Interviewer: The target is a CENP-V/GFA domain-containing protein from Aspergillaceae: MSSPSPPSETKPTLTGSCACHHIQYTTSTLPLILNNCHCTTCRKQSGAAYQTWAIFPSSSIVFMHGEADLLVRRSSTFATRTACSRCGSSISMRYDFNPEGVGIAAGTIDSSSGSEVVPRPARHIYLKEKAGWFEVPEDGAERWEGHFDGVREVIQGILGEDK

The starting design is a 66-residue minibinder: SDSEIDGLTAEELLRILRERYPEEFIQFFMMIPFGEITEEELAKMLRYLLRRLRAKYGDDDEEEAQ

Structure prediction before any mutation:
């Protein structure tokens, strides 16, 4: 089926774009983790039952087109979100206090870039704000009521206390 | 109870954690999901993180205990 040819040494790990294709980016890594956020802001800004955020090192994201046309908005004291100013696609979220990380709206990752190798979401978070019309599937992801519920386990992992 | 850490603001906690435990700080925020977080929630999480790191590396401050 496919022809054998060596992949380009400069081929990005993933590509992504907004719905109108004006915003285009590449990644040099796979995402570190994915999470499904059910908070009210994420639901309203995406128009979906939840927003899946794919977490990347900021240095791994390169905008190939349209970066100057991102709509940049403060969503809270600490958070900045971006969207395509032409079509409204949610693109990214970043905390002021963690410039090394960026959340990319996982739905913008192009299927043609091999998106099946993207990790499955690890968690559903902020379920206390879940849309009442949506039922969370039995998908193996952890279920957190808010933000703090699973933080102790995360810290245990970082400290090497889970064997 | 722990008067020193409990009295720190989120801004102060962030500064301490980045200066003293930069790798653990980055790992923590790469593994914590994105979403809206209040200053109170952030401070609560950071106090817990700071206590755990001080305990792990033997950097405990006796003025924390009450």
């Amino acid at each position: 089926m496919s022809s054998p040819s060596p992949p380009s040494e400069t081929k990005p790990t993933l590509t992504g774009s907004c719905a109108c294709h004006h915003i285009q980016y590449t990644t040099s890594t796979l995402p570190l983790i994915l999470n499904n956020c059910h908070c009210t802001t994420c639901r309203k800004q995406s128009g979906a039952a939840y927003q899946t955020w794919a977490i990347f090192p900021s240095s791994s994201i390169v905008f190939m087109h349209g970066e100057a046309d991102l709509l940049v908005r403060r969503s809270s004291t600490f958070a900045t979100r971006t969207a395509c100013s032409r079509c409204g696609s949610s693109i990214s979220m970043r905390y002021d206090f963690n410039p090394e990380g960026v959340g990319i709206a996982a739905g913008t990752i192009d299927s043609s870039s091999g998106s099946e190798v993207v990790p499955r979401p690890a968690r559903h978070i902020y379920l206390k704000e879940k849309a009442g019309w949506f039922e969370v599937p039995e998908d193996g992801a952890e279920r957190w009521e808010g933000h703090f519920d699973g933080v102790r386990e995360v810290i245990q992992g970082i400290l090497g206390e889970d064997k | 109870s722990d008067s020193e850490i409990d009295g720190l603001t989120a801004e102060e906690l962030l500064r301490i954690l980045r200066e003293r435990y930069p790798e653990e700080f980055i790992q923590f925020f790469m593994m914590i999901p994105f979403g809206e977080i209040t200053e109170e929630e952030l401070a609560k999480m950071l106090r817990y993180l700071l206590r755990r790191l001080r305990a792990k590396y033997g950097d405990d401050d006796e003025e924390e205990a009450q």

How does it sit?

Designer: Its third and fourth helices lean against the target helix bearing Ile155 and Ile158. The loop between them sets binder Phe34 against the target's strands and binder Glu36 beside target Arg81. All structures and outcomes here are computed, not measured, so real binding may differ. The best design so far serves as the template for each variant.

Interviewer: Would histidine in place of Phe29, with valine in place of Ile32, hurt how this binder sticks?

Designer: Yes, it's predicted to hurt. His29 hydrogen-bonds to target Asn98 but leaves target Phe97, and Val32 loses target His147. Lost packing may be the cost, though either substitution could be responsible.

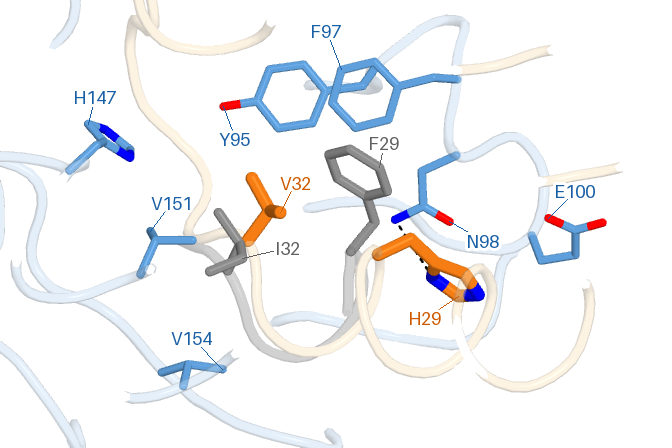
Histidine in place of Phe29 and valine in place of Ile32, old side chains gray and new orange, with target Phe97, Asn98 and His147 in blue. The close-ups each come from a single predicted structure, whose polar contacts are dashed; the text follows the consensus of the predictions, so the two can differ.

Interviewer: Is proline in place of Glu36 harmful or helpful?

Designer: Neither; the prediction is roughly neutral. Proline touches target Cys39 and Tyr126 but gives up the loop's polar bonds to target Ser75, Ser76 and Arg81. The contacts don't explain why that costs so little.

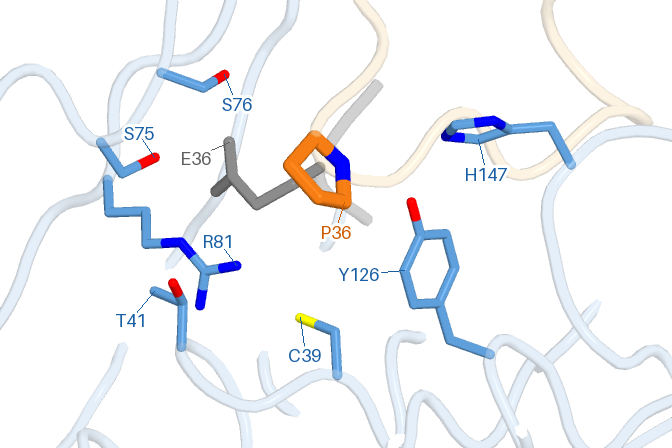
Proline in place of Glu36, near target Cys39, Arg81 and Tyr126.

Interviewer: Is the variant with aspartate in place of Glu36 the better binder?

Designer: Yes, predicted better, and it becomes the template. Aspartate keeps the salt bridge to target Arg81 and hydrogen-bonds to target Thr41 and Ser75. The shorter acid probably fits this polar site with less flexibility to lose.

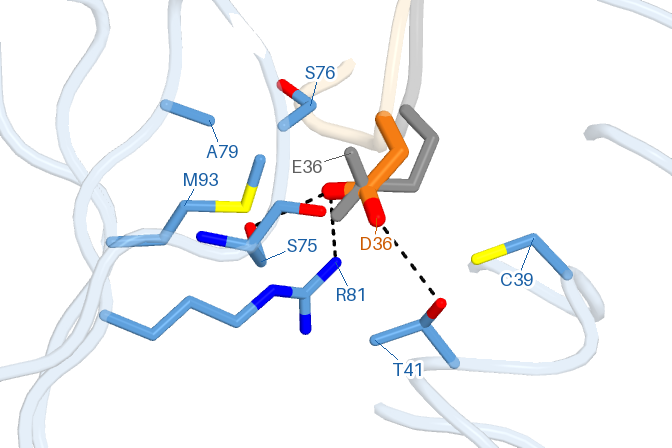
Aspartate in place of Glu36, near target Thr41, Ser75 and Arg81.

Interviewer: Does tyrosine in place of Phe34 favour or disfavour binding?

Designer: It's expected to do neither, so phenylalanine stays. The ring still lies against target Ile55, Met93 and Tyr95, adding hydrogen bonds to the backbone of target Gly101 and Val102. These may only repay the cost of burying a hydroxyl.

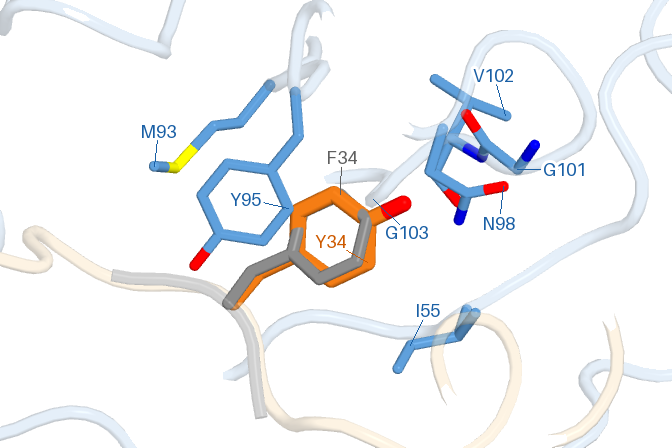
Tyrosine in place of Phe34, near target Ile55, Gly101 and Val102.

Interviewer: Aspartate in place of Leu14, with phenylalanine in place of Glu41: keep or toss?

Designer: Toss; predicted binding worsens sharply. In the second helix, Asp14 only grazes target Phe97, which leucine rested against. In the fourth, Phe41 reaches target His147 as well as Phe148, glutamate's partner. The two effects can't be separated here.

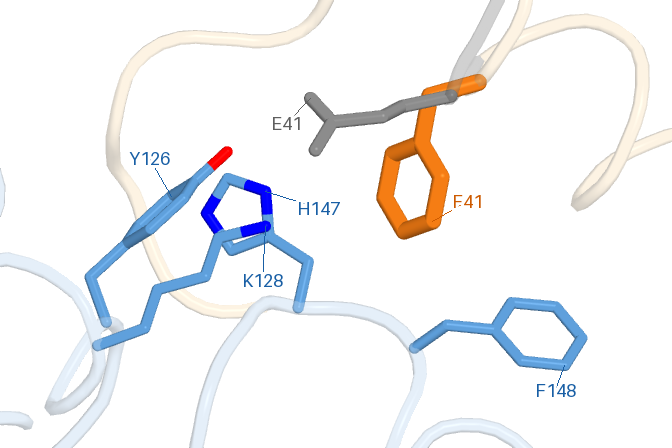
Phenylalanine in place of Glu41, near target His147 and Phe148.

Interviewer: Would tryptophan in place of Glu41 hurt?

Designer: Yes, it's predicted to hurt badly. Tryptophan also spans target His147 and Phe148, while binder Met31 loses its backbone hydrogen bond to target Arg123. The bulk may unsettle the fit.

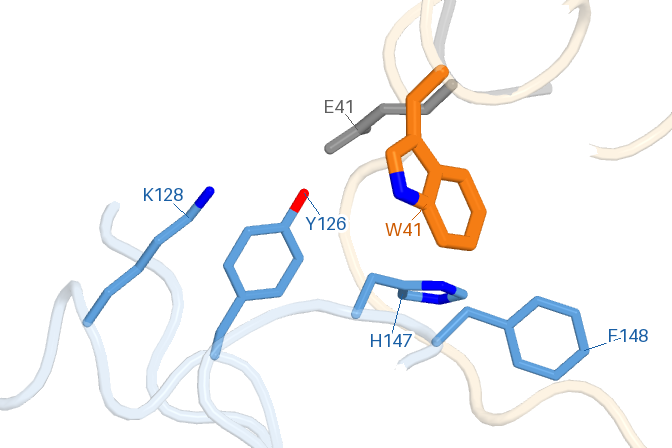
Tryptophan in place of Glu41, near target His147 and Phe148.

Interviewer: Is tyrosine in place of Glu41 harmful or helpful?

Designer: Harmful, as modelled. Tyrosine keeps target Phe148, but binder Ile37 and Met45 both lose target His147. A ring here seems to disturb its neighbours, and losing the charge may matter too.

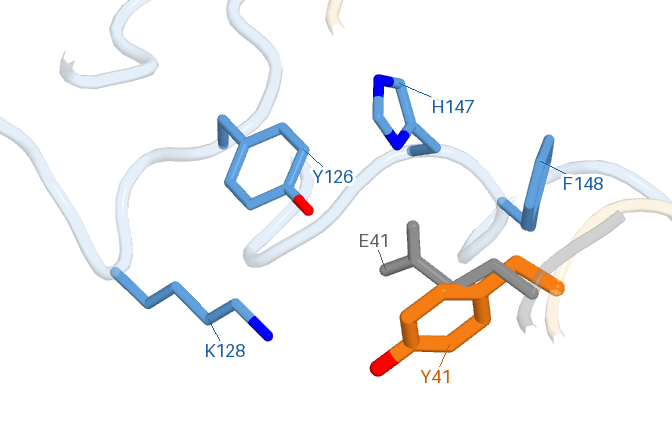
Tyrosine in place of Glu41, near target His147 and Phe148.

Interviewer: Do methionine in place of Phe28 and valine in place of Pro33 make a better binder?

Designer: No, predicted far worse. In the template, Phe28 lies along the target helix and Pro33 meets target Asn35, Ile125 and Trp144. The variant can't be placed reliably, so there are no new contacts to interpret.

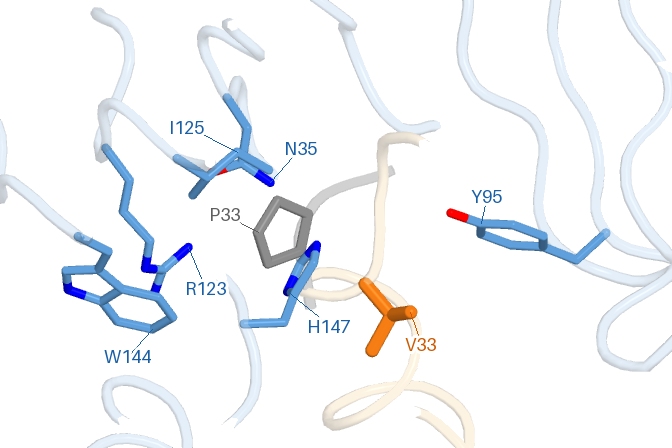
Valine in place of Pro33, near target Asn35, Ile125 and Trp144.

Interviewer: Does proline in place of Phe29 favour or disfavour binding?

Designer: It strongly disfavours predicted binding. Proline keeps target Asn98 but loses target Phe97. Lacking an amide hydrogen, it may also distort the third helix, where several neighbours change contacts.

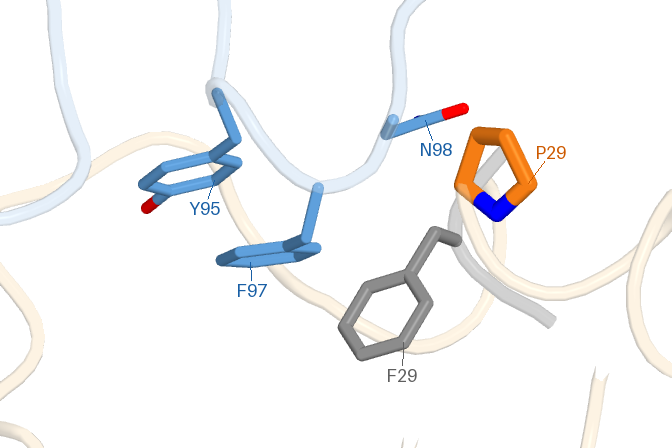
Proline in place of Phe29, near target Phe97 and Asn98.

Interviewer: Lysine in place of Phe29, with aspartate in place of Glu41: keep or toss?

Designer: Either. Predicted binding is about the same, and the template stands. Lysine retains target Phe97 and Asn98 and forms a salt bridge with target Glu100, while Asp41 withdraws from target Phe148. Gains and losses may cancel.

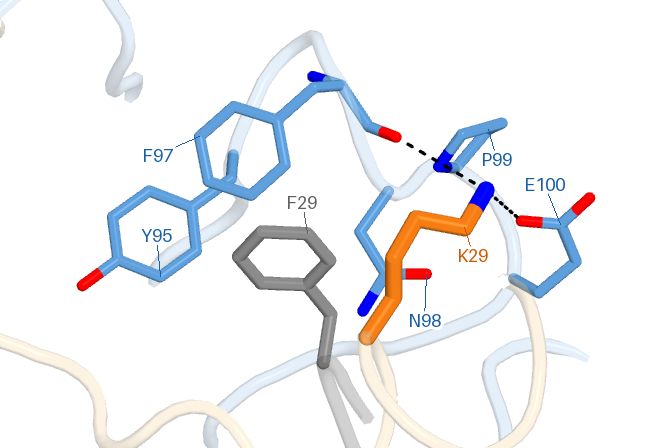
Lysine in place of Phe29, near target Phe97, Asn98 and Glu100.

Interviewer: Would tryptophan in place of Phe28, with alanine in place of Glu41, hurt?

Designer: Yes, a large loss is predicted. Trp28 holds target Ile155 and Ile158 but misses target Val151 and Val154, and Ala41 has no lasting contact. A poorly seated ring, the missing acid or both could explain it.

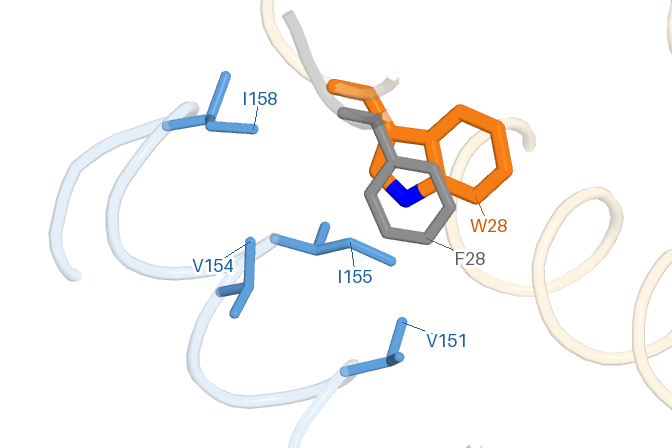
Tryptophan in place of Phe28, near target Val151, Val154, Ile155 and Ile158.

Interviewer: Are tyrosine in place of Arg18 and phenylalanine in place of Ile26 harmful or helpful?

Designer: Very harmful, by prediction. Tyr18, in the second helix, loses arginine's hydrogen bond to the backbone of target Phe97. Phe26, in the third, only brushes target Glu100, where isoleucine rested. Neither ring appears to replace what it removes.

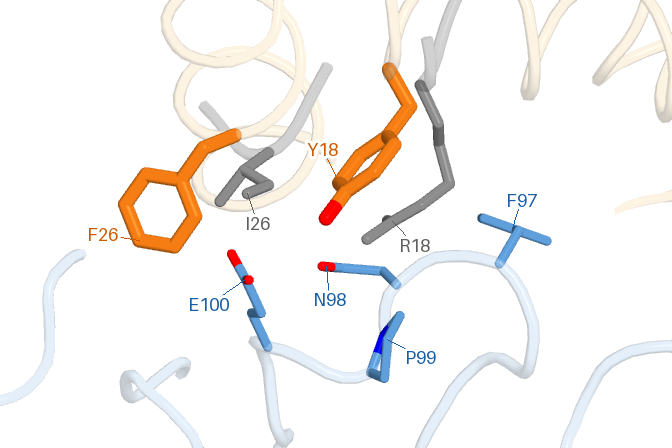
Tyrosine in place of Arg18 and phenylalanine in place of Ile26, near target Phe97 and Glu100.

Interviewer: Does tyrosine in place of Phe29 give the better binder?

Designer: No, predicted far worse. Tyrosine keeps target Asn98 but leaves target Phe97, and binder Phe28 loses target Val151. Accommodating the hydroxyl may shift the ring.

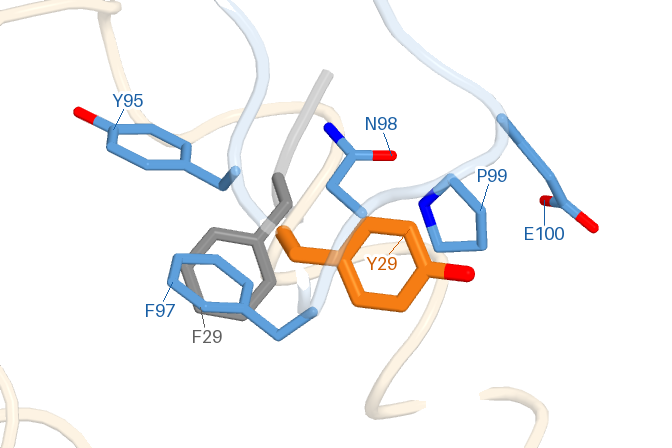
Tyrosine in place of Phe29, near target Phe97 and Asn98.

Interviewer: Does methionine in place of Phe29 favour or disfavour binding?

Designer: Neither, as computed, so phenylalanine stays. Methionine contacts both target Phe97 and Asn98. The tolerated variants at this position all preserve that Phe97 contact, suggesting it matters more than having a ring.

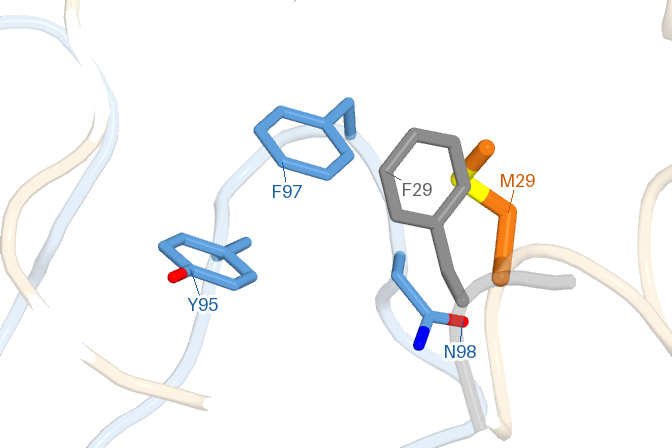
Methionine in place of Phe29, near target Phe97 and Asn98.

Interviewer: Histidine in place of Phe29, with arginine in place of Leu49: keep or toss?

Designer: Toss; binding is expected to be much weaker. Histidine again leaves target Phe97, now reaching target Leu32 and Ile55. Arg49, in the fourth helix, keeps leucine's contact with target Ile155 but brings charge to a hydrophobic surface. Both may contribute.

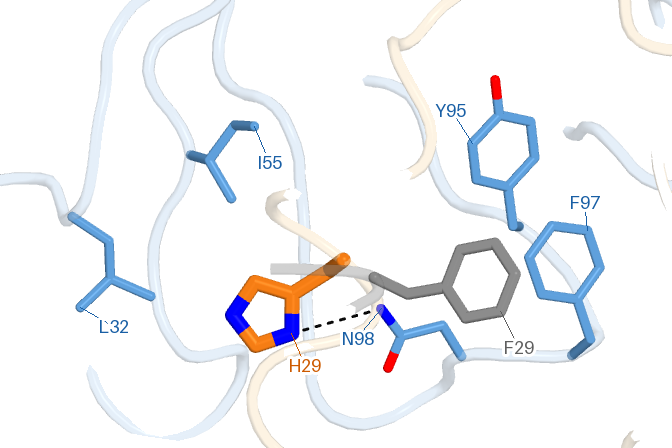
Histidine in place of Phe29, near target Leu32, Ile55, Phe97 and Asn98.

Interviewer: Would methionine in place of Ile32, with serine in place of Gly35, hurt?

Designer: No, it's actually predicted to help, and this becomes the template. Where isoleucine met only target Val154, Met32 also reaches target Trp144, Phe148 and Val151. Ser35 keeps the backbone hydrogen bond to target Tyr95 and adds a hydrogen bond to target His147. A flexible chain filling a hydrophobic hollow and an extra polar anchor could each help the loop, but neither is tested alone.

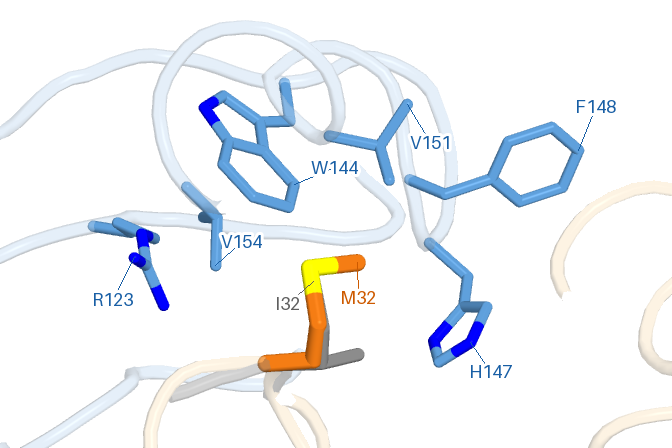
Methionine in place of Ile32, near target Trp144, Phe148, Val151 and Val154.

Interviewer: Are glutamate in place of Tyr48 and methionine in place of Arg52 harmful or helpful?

Designer: Neither; they're modelled as neutral and aren't carried forward. On the fourth helix, Glu48 trades a hydrogen bond to target Arg152 for a salt bridge, while Met52 gives up the bridge to target Glu161. That may be an even exchange.

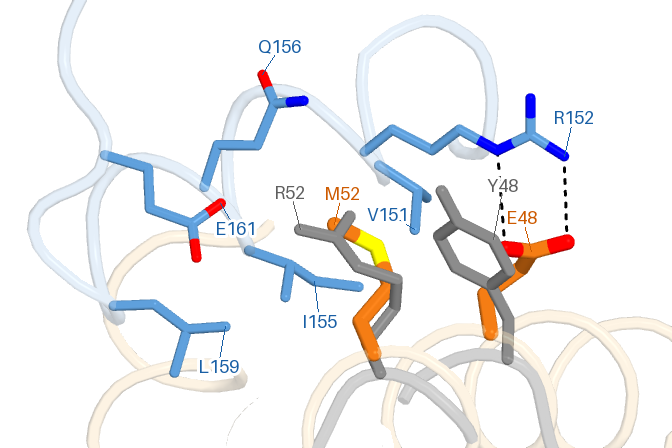
Glutamate in place of Tyr48 and methionine in place of Arg52, near target Arg152, Ile155 and Glu161.

Interviewer: Do lysine in place of Gln27 and methionine in place of Arg52 make a better binder?

Designer: No, predicted comparable, so the template stands. Lys27, in the third helix, still meets target Ile158, and Met52 still meets target Ile155. The lost bridge to target Glu161 again looks dispensable.

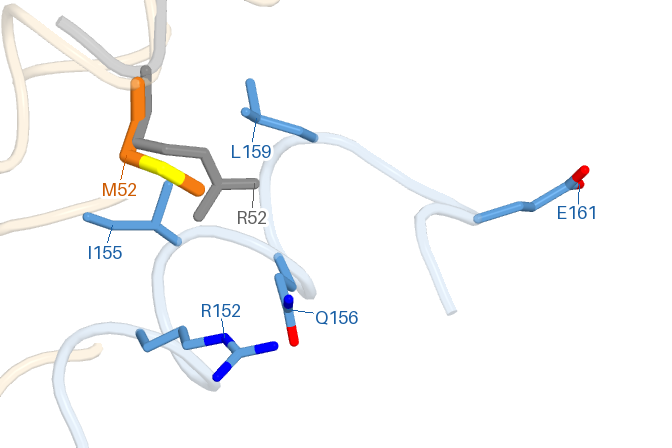
Methionine in place of Arg52, near target Ile155 and Glu161.

Interviewer: Does histidine in place of Lys56 favour or disfavour binding?

Designer: It's predicted to do neither, so lysine stays. This fourth-helix position remains against target Leu159, swapping a hydrogen bond to that residue's backbone for one to target Glu161, probably of similar worth.

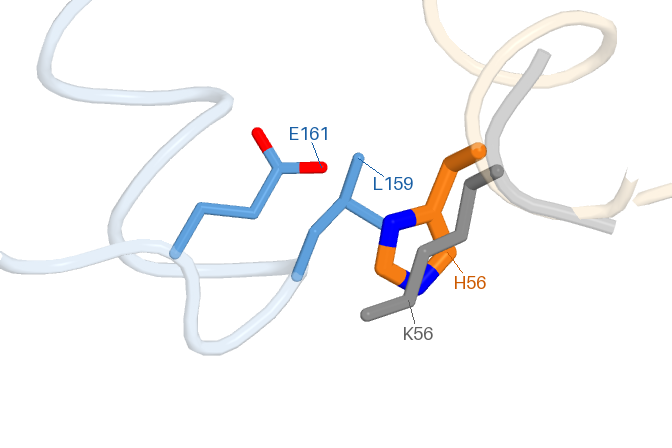
Histidine in place of Lys56, near target Leu159 and Glu161.

Interviewer: Which design comes out best overall?

Designer: The one carrying Met32, Ser35 and Asp36, predicted to be far better than the start: SDSEIDGLTAEELLRILRERYPEEFIQFFMMMPFSDITEEELAKMLRYLLRRLRAKYGDDDEEEAQ

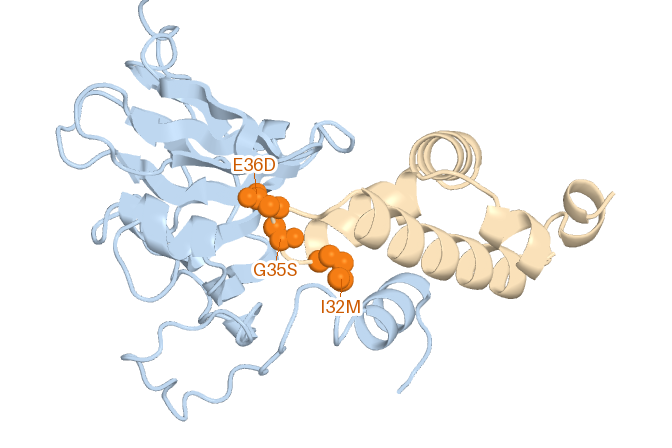
The final complex, target pale blue and binder pale orange, with the substituted side chains of Met32, Ser35 and Asp36 as orange spheres.

Interviewer: What does this target want from a binder?

Designer: The predictions favour a closely fitted loop. That means a short acid at binder position 36 for target Arg81, and phenylalanine or tyrosine at 34 against the strands. It also means flexible, hydrophobic methionine at 32 together with small, polar serine at 35.

In the binder's helices, they favour a side chain at 29 that stays on target Phe97, phenylalanine at 28 along the target helix, and probably an acid at 41. Positions 27, 48, 52 and 56 look more forgiving.

They disfavour aromatic rings at 41, and proline, tyrosine and probably histidine at 29. Binder Leu14, Arg18, Ile26, Phe28, Pro33 and Leu49 seem best left alone, though that evidence comes only from paired substitutions.